Fitting an Antibody Fv to an Archaeal WGR Domain

The surface this antibody covers is a stretch of beta sheet, an adjoining loop and the edge of a helix on a WGR domain-containing protein from a Thorarchaeota archaeon. It mixes hydrophobic side chains with basic ones and includes glycines that leave the backbone accessible. All structures and binding effects described here are computed, and none is measured.

The target sequence is: MGTNSKSTGQLIQVNPINGTQQFWNGELNGKSVTIHFGKVGTPGHRGSREFPSANAAEQFLALRVRQKLEEGYKPLPLRNNRR

The starting antibody Fv is: VH: EVKLVESGGGLVQPGGSLRLSCATSGFTFEDYMMAWVRQPPGKALEWLAFINNEEVFGTTDYSASVKGRFTISRDNSQSILYLQMNTLRAEDSATYYCARLDRIDDYLEYWGQGTLVTVSA VL: QVLMTQTPLSLPVSLGDQASISCRSSQSLKDLYGKSYLEWYLQKPGQSPKLLIYKVSERASGVPDRFSGSGSGTDFTLKISRVEAEDLGVYYCFQNFYRPGTFGGGTKLEIK

A model of the two together, with the target as the first chain:
């Protein structure tokens, strides 16, 4: 597999009202960021964007991770989130 | 409150082009996935095209029947969904609906009233 | 991609009858936790389709409890316990678990 990719791992949010679990993860590969999100257990929604530079891609992904943590997403505490 | 209004349908010759619009209001458009679905007169519904929300950069997907001929797009600043239809054929004659997907369970939550496209010589 | 097969194509009934509509998918619509995802839409004459059921068995807001959905994996059923005149129209099953989404061919519920 690509050795240059960096993954955020899977982030999980549990809706406090109805208990629905949503996942989110991002993957950095050179100048490209891939976002994958959806309802836990389903294929979800995936998309990629190429940025002007690897640094721009990395800064974008870091910002999105921070925003997801602020929305209440949390990493899975005991698992390797390779997906 | 949530409103979807299709427009741009009409009579067009085979091989021609047409652009459909879906004006939306009552929600934060860029946060929602959107789709086009069509229905030929007296026939079944057919899913045509889908466009993601901005979280995944508005990526698109198409049914095999329209891939390469139709282009779904969105203008998030105007809250308008589009369907560009090129190389039209008689079998493309249908009522065209836009629809908004539910953010969590992806069902077709809201539908417009449809716009009729007739492809005839 | 995923083929959705509805039966019957036409279902003539008398008011008050029970009606049953079948939908079969060419691939399993079951997630990693065993939960299945299938929707039913009703299109009344001259109207846009409206959601009846999602996640196999969950009724959309305002849908009477005489409508019930069941099934799992590849086989799904919509039942109407006592058909009323307002229930007439064409019923479509729909999957959007795999891309692209796909509708069944429709079942026309009509008066005998």
């Amino acid at each position: 597999m690509g050795t240059n990719s960096k993954s955020t791992g899977q982030l999980i949010q549990v809706n406090p009202i109805n208990g629905t679990q949503q996942f989110w993860n991002g993957e950095l590969n050179g100048k490209s960021v891939t976002i994958h999100f959806g309802k836990v257990g389903t294929p979800g929604h995936r998309g990629s964007r190429e940025f002007p530079s690897a640094n721009a891609a990395e800064q974008f992904l870091a910002l999105r991770v921070r925003q997801k943590l602020e929305e209440g997403y949390k990493p899975l505490p005991l698992r390797n989130n390779r997906r | 409150e949530v409103k979807l209004v299709e427009s741009g349908g009409g009579l067009v010759q085979p091989g021609g082009s047409l652009r459909l619009s879906c004006a939306t209001s009552g929600f934060t458009f860029e946060d929602y996935m959107m789709a086009w679905v069509r229905q030929p007169p007296g026939k079944a519904l057919e899913w045509l095209a889908f466009i993601n929300n901005e979280e995944v950069f508005g990526t698109t997907d198409y049914s095999a029947s329209v891939k390469g001929r139709f282009t779904i797009s969105r203008d998030n600043s105007q809250s308008i969904l589009y369907l560009q239809m090129n190389t039209l054929r008689a079998e493309d004659s249908a009522t065209y609906y836009c629809a908004r997907l539910d953010r969590i369970d992806d069902y077709l939550e809201y539908w417009g009233q449809g716009t009729l496209v007739t492809v005839s010589a | 991609q995923v083929l959705m097969t509805q039966t019957p194509l036409s279902l003539p009934v008398s008011l008050g009858d029970q009606a049953s509509i079948s939908c079969r998918s060419s691939q399993s619509l079951k997630d990693l936790y065993g939960k299945s995802y299938l929707e039913w839409y009703l299109q009344k004459p001259g109207q846009s389709p409206k959601l009846l059921i999602y996640k196999v068995s969950e009724r959309a807001s305002g849908v009477p409890d005489r409508f019930s959905g069941s099934g799992s994996g590849t086989d799904f059923t919509l039942k109407i316990s006592r058909v009323e005149a307002e229930d007439l129209g064409v019923y479509y099953c729909f999957q959007n678990f795999y891309r692209p989404g796909t509708f069944g061919g429709g079942t026309k519920l009509e008066i005998k």

HC and LC denote the antibody's heavy and light chains, and residues are numbered sequentially along each chain rather than by an antibody convention. Each variant is made from, and compared with, the best design so far, called the current lead. At first this is the starting Fv.

The first variant changes HC methionine 33 to asparagine, in CDR-H1. Neither it nor the current lead is predicted to be the better binder. Met33 rests against target His45, which the shorter asparagine hardly reaches. HC Phe50 and Val56 now pack against that histidine and HC Asn52 hydrogen bonds to it, so the neighbors may make up for the loss. Methionine stays.

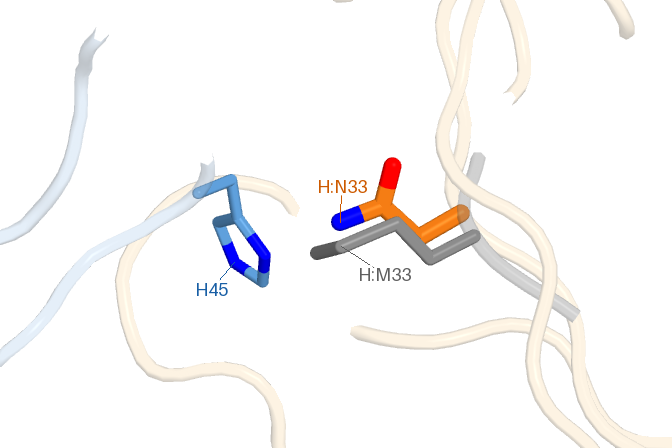
HC methionine 33 to asparagine beside target His45, with the old side chain in gray, the new one in orange and the target in blue. Only one of the repeated predictions is pictured each time, with dashes for its possible hydrogen bonds; the text counts only contacts that most of the models share.

In CDR-H2, HC phenylalanine 57 is changed to isoleucine. The predicted interaction with the target suffers greatly. The phenyl ring lies across target Ile35, Gly47, Ser48, Arg49 and Phe60, a patch where the sheet meets the helix. The isoleucine variant has no reliable modelled pose, so its contacts cannot be read. A short, branched side chain probably cannot cover what the flat ring does, and phenylalanine stays.

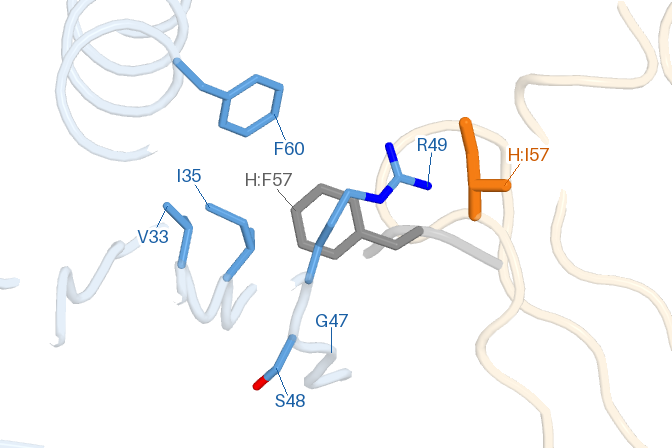
HC phenylalanine 57 to isoleucine, overlaid on the lead's pose, with target Val33, Ile35, Gly47, Ser48, Arg49 and Phe60.

The next mutation is LC aspartate 31 to serine, in CDR-L1. Versus the current lead, it is expected to bind about equally well. Aspartate packs against target Gly41, while serine only grazes Gly41 and Thr42. An approach between like charges, LC Lys55 and target Lys39, also disappears. Either these changes offset each other or both are minor, and the lead is unchanged.

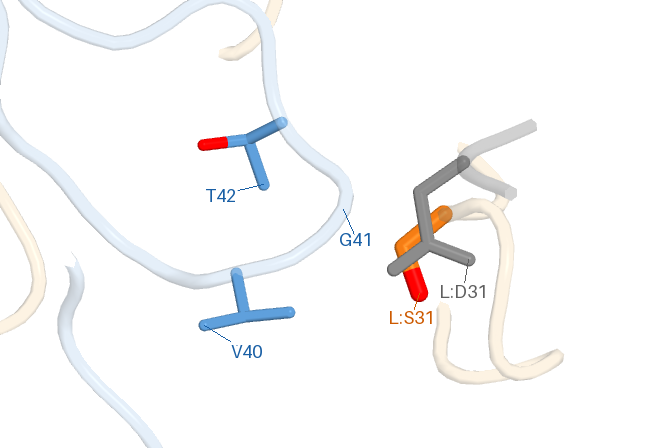
LC aspartate 31 to serine near target Val40, Gly41 and Thr42.

In CDR-H3, HC aspartate 106 becomes serine. In comparison to the current lead, this binder shows a loss of predicted affinity. Asp106 hydrogen bonds to target His45, and a carboxylate is a good partner for an imidazole NH. Serine is shorter and uncharged, which may account for the loss, although the variant's pose is too uncertain to show what it does. Aspartate is retained.

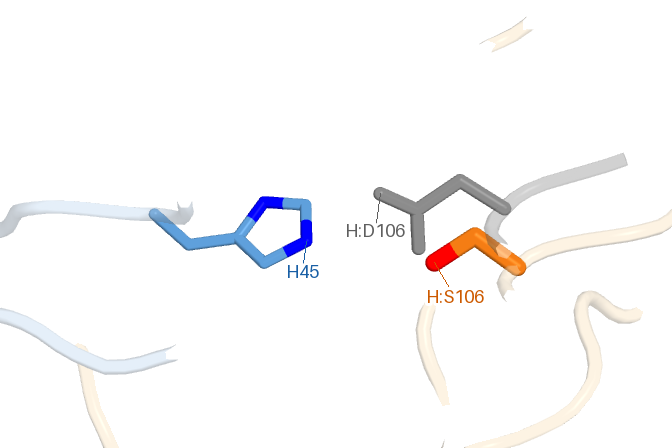
HC aspartate 106 to serine beside target His45.

Introduced into CDR-L3, LC arginine 99 to methionine leaves the computed affinity essentially conserved. Both side chains merely brush target His45, and elsewhere HC Asn52 comes to pack against it. The positive charge seems to contribute little at this peripheral position. The mutation is not adopted.

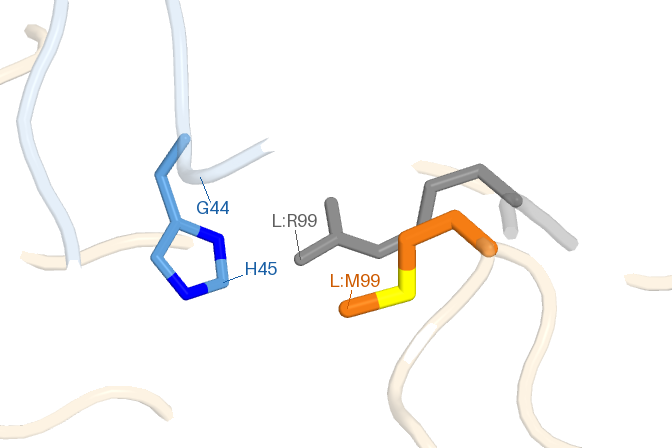
LC arginine 99 to methionine near target Gly44 and His45.

Another variant changes LC leucine 32 to isoleucine, in CDR-L1. Its modelled binding is about as strong as that of the current lead. Leu32 packs against target Gly41 and forms a main-chain hydrogen bond with it. Isoleucine keeps the packing without the hydrogen bond, which suggests that this bond is dispensable. Leucine remains.

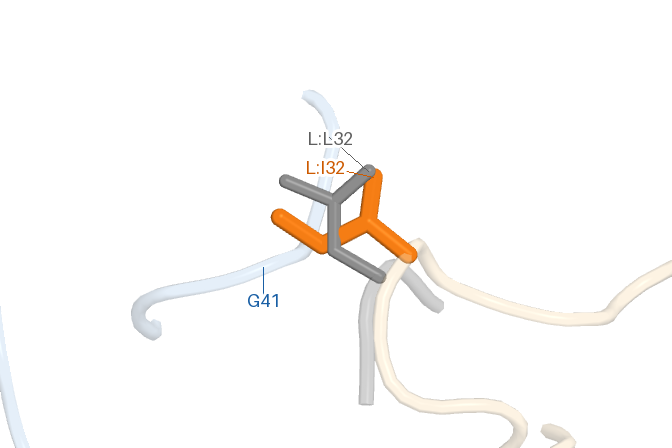
LC leucine 32 to isoleucine beside target Gly41.

In CDR-L3, LC phenylalanine 97 is changed to leucine. Of the two designs, the variant is predicted to be the better binder. Both residues pack against target Thr42 and Pro43, so the contacts alone do not explain the gain. A smaller, more adaptable hydrophobic group may sit more comfortably against this loop. The variant becomes the current lead.

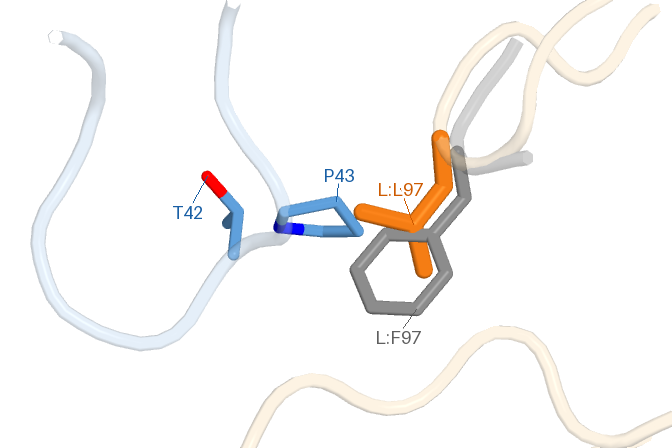
LC phenylalanine 97 to leucine against target Thr42 and Pro43.

With LC leucine 32 changed to serine, the predicted interaction is practically unaffected. Serine keeps the main-chain hydrogen bond to target Gly41 and replaces leucine's packing with a side-chain hydrogen bond to the same glycine's backbone. LC Arg99 also picks up a hydrogen bond to the backbone of target Gly44. Position 32 apparently accepts either polar or hydrophobic contact, and the lead keeps leucine.

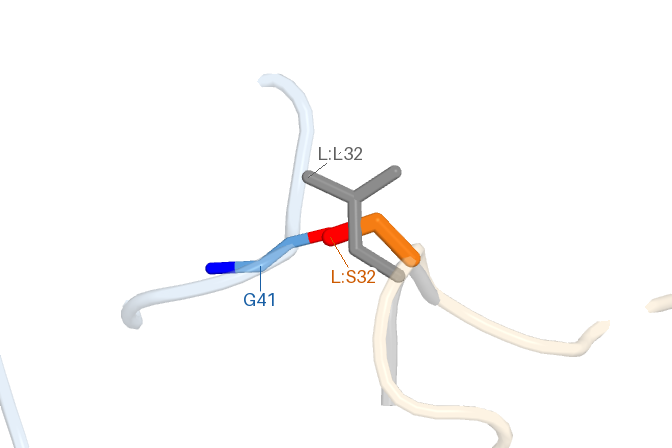
LC leucine 32 to serine beside target Gly41.

Next, LC arginine 99 becomes lysine. This variant is expected to bind about as well as the current lead. Arginine skims target Gly44, His45 and Arg46, whereas lysine hydrogen bonds to His45 and the Gly44 backbone. Hydrogen bonds at the rim of an interface often just replace bonds to water, which may be why these bring no gain. The lead is unchanged.

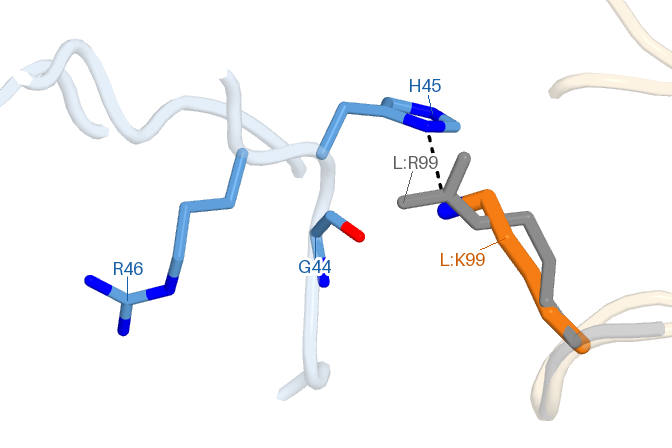
LC arginine 99 to lysine near target Gly44, His45 and Arg46.

The binder carrying HC aspartate 106 to histidine shows a large loss of predicted affinity relative to the current lead. The new ring still hydrogen bonds to target His45 and also packs against it, while HC Glu55 loses its packing on target Ile35. A hydrogen bond alone is evidently not enough. Since serine and histidine both fare worse, the likely requirement is aspartate's negative charge and compact shape on this basic surface. Aspartate stays.

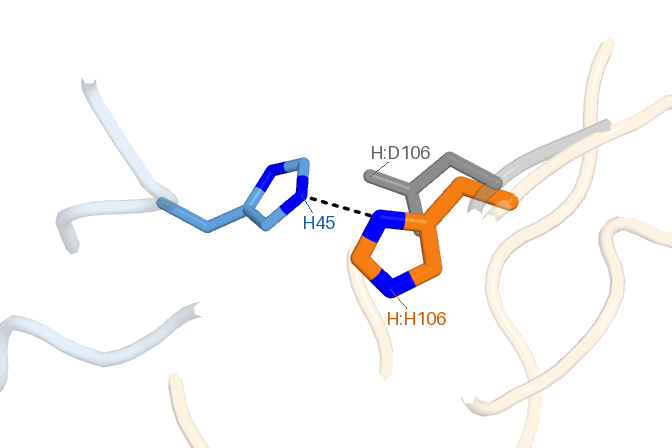
HC aspartate 106 to histidine beside target His45.

One variant combines HC asparagine 52 to glutamate and HC glutamate 55 to isoleucine, both in CDR-H2, with LC leucine 97 to isoleucine. Its computed affinity is compromised. Where Asn52 only brushes target His45 and Arg46, Glu52 packs against His45 and hydrogen bonds to it. LC Ile97 meets target Thr42 and Pro43 as leucine does.

The greatest change in contacts is at HC position 55. Glutamate hydrogen bonds to target Trp24, forms salt bridges with Arg64 and Lys68, and packs against Ile35 and Phe37. Isoleucine keeps only the Phe37 contact. Losing the polar network is a plausible cause, but no variant isolates it. None of these mutations is carried forward.

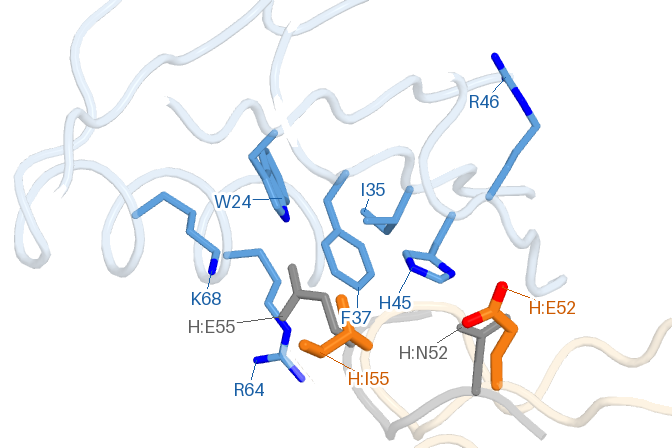
HC glutamate 55 to isoleucine and asparagine 52 to glutamate, with target Trp24, Ile35, Phe37, His45, Arg46, Arg64 and Lys68.

Another combination brings together LC tyrosine 33 to leucine and tyrosine 37 to glutamate, both in CDR-L1, with LC arginine 99 to lysine. Predicted binding is stronger than in the current lead. Tyr33 covers target Val40 and Gly41, while leucine packs on Val40 alone. Tyr37 lies against target Lys39 and Thr42, and glutamate trades that packing for a salt bridge with Lys39. LC Lys99, much like the arginine before it, only grazes target His45.

The salt bridge is an attractive explanation, and the lysine makes little difference on its own. However, neither tyrosine replacement is tested separately, so the credit belongs to the combination. All three mutations enter the current lead.

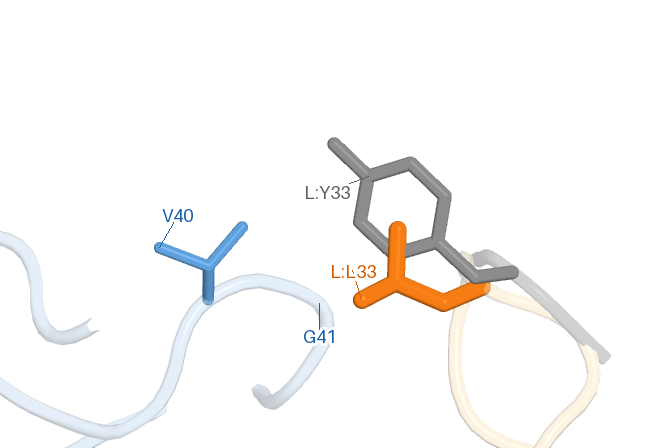
LC tyrosine 33 to leucine beside target Val40 and Gly41.

In CDR-H3, HC aspartate 105 is changed to tryptophan. Of the two designs, the current lead is the better predicted binder. Asp105 forms a salt bridge with target Lys39, whereas the indole packs against Lys39 and Thr20 without balancing the charge. This lysine seems to favor an acidic partner over added bulk, even with LC Glu37 present. Aspartate is retained.

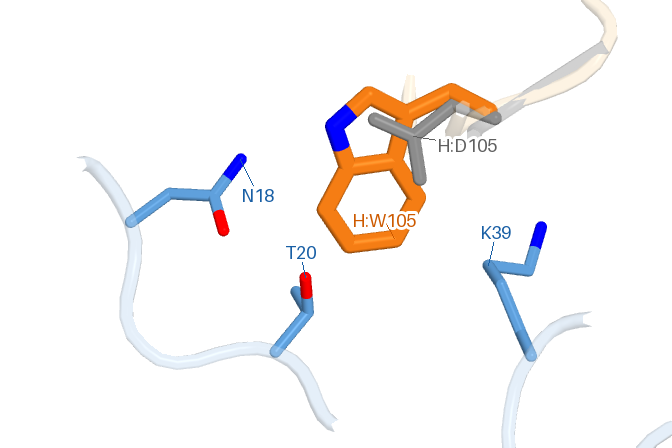
HC aspartate 105 to tryptophan near target Asn18, Thr20 and Lys39.

In CDR-L2, LC lysine 55 becomes arginine. The modelled interaction is largely unaffected. Lysine makes only glancing contact with target Thr20 and Lys39 in the current lead, and arginine brings its positive charge close to Lys39. Any repulsion appears small, perhaps because acidic antibody residues are nearby. Lysine stays.

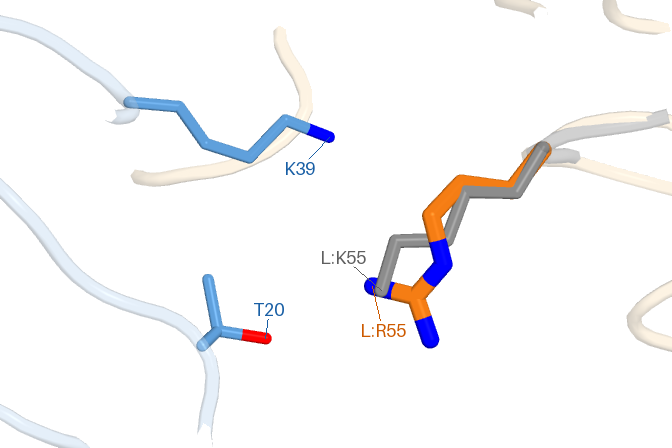
LC lysine 55 to arginine near target Thr20 and Lys39.

The next mutation is HC valine 56 to threonine, in CDR-H2. Versus the current lead, it is predicted to bind better. Valine packs against target Ile35, Phe37, His45, Arg46 and Gly47. Threonine, similar in shape but with a hydroxyl replacing a methyl, keeps Ile35, Phe37 and Gly47.

Its neighbors adjust as well. HC Met33 reaches target Phe37, and HC Glu55 shifts its packing from target Ile35 and Phe37 to Arg64 and Lys68. No hydrogen bond from the hydroxyl is seen, so the gain may come from this resettling. The variant becomes the current lead.

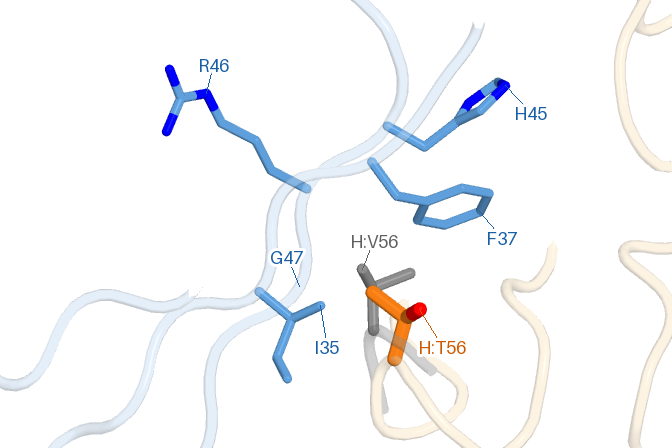
HC valine 56 to threonine among target Ile35, Phe37, His45, Arg46 and Gly47.

With HC phenylalanine 57 changed to leucine, the binder shows a steep loss of predicted affinity. Leucine still contacts target Ile35, Ser48, Arg49 and Phe60, but loses Val33 and Gly47, which the ring reaches in the current lead. Together with the isoleucine result, this suggests that hydrophobicity is insufficient and that the patch needs the breadth of an aromatic ring. Phenylalanine stays.

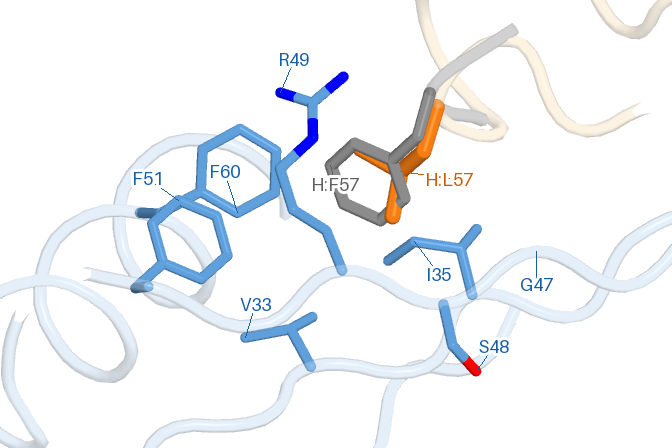
HC phenylalanine 57 to leucine among target Val33, Ile35, Gly47, Ser48, Arg49, Phe51 and Phe60.

Introduced into CDR-L1, LC leucine 33 to valine leaves the computed affinity about the same. Leucine packs against target Val40, while the shorter valine just skims Val40 and Gly41. Close packing here seems to matter little, and the lead keeps leucine.

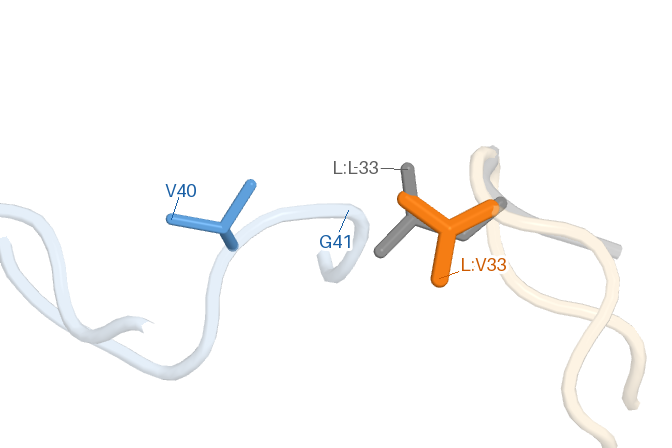
LC leucine 33 to valine beside target Val40 and Gly41.

The best design overall carries HC valine 56 to threonine, together with LC tyrosine 33 to leucine, tyrosine 37 to glutamate, phenylalanine 97 to leucine and arginine 99 to lysine. It is predicted to bind far better than the starting Fv, and its interface is modelled with confidence.

Its sequence is: VH: EVKLVESGGGLVQPGGSLRLSCATSGFTFEDYMMAWVRQPPGKALEWLAFINNEETFGTTDYSASVKGRFTISRDNSQSILYLQMNTLRAEDSATYYCARLDRIDDYLEYWGQGTLVTVSA VL: QVLMTQTPLSLPVSLGDQASISCRSSQSLKDLLGKSELEWYLQKPGQSPKLLIYKVSERASGVPDRFSGSGSGTDFTLKISRVEAEDLGVYYCFQNLYKPGTFGGGTKLEIK

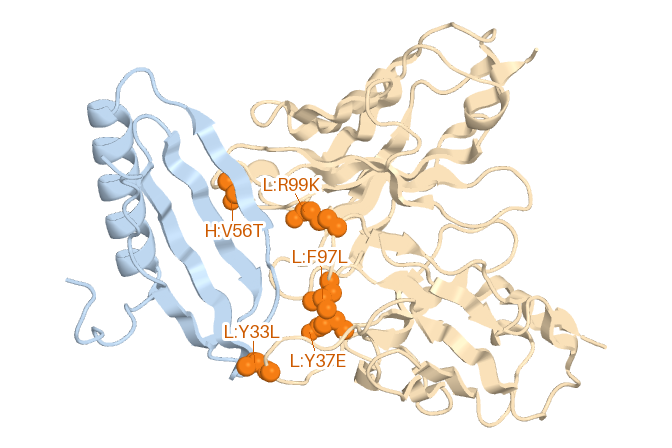
The final complex, with the target in pale blue, the antibody in pale orange and side chains that differ from the start as orange spheres.

The predictions favor a binder that lays an aromatic ring, HC Phe57, across the target patch around Ile35, Gly47 and Phe60, with a small threonine beside it at HC 56. They also favor acidic side chains facing the target's basic groups: HC Asp106 at His45 and HC Asp105 at Lys39. LC Glu37 at Lys39 and HC Glu55 near Trp24, Arg64 and Lys68 fit the same pattern, although their support comes only from combined mutations. Against target Thr42 and Pro43, leucine at LC 97 is preferred to phenylalanine.

HC 33 and LC 31, 32, 33, 55 and 99 tolerate the single substitutions tried. The changes to avoid, on these predictions, are swapping the HC Phe57 ring for an aliphatic side chain and giving up the CDR-H3 carboxylates, even when the replacement adds packing or keeps a hydrogen bond.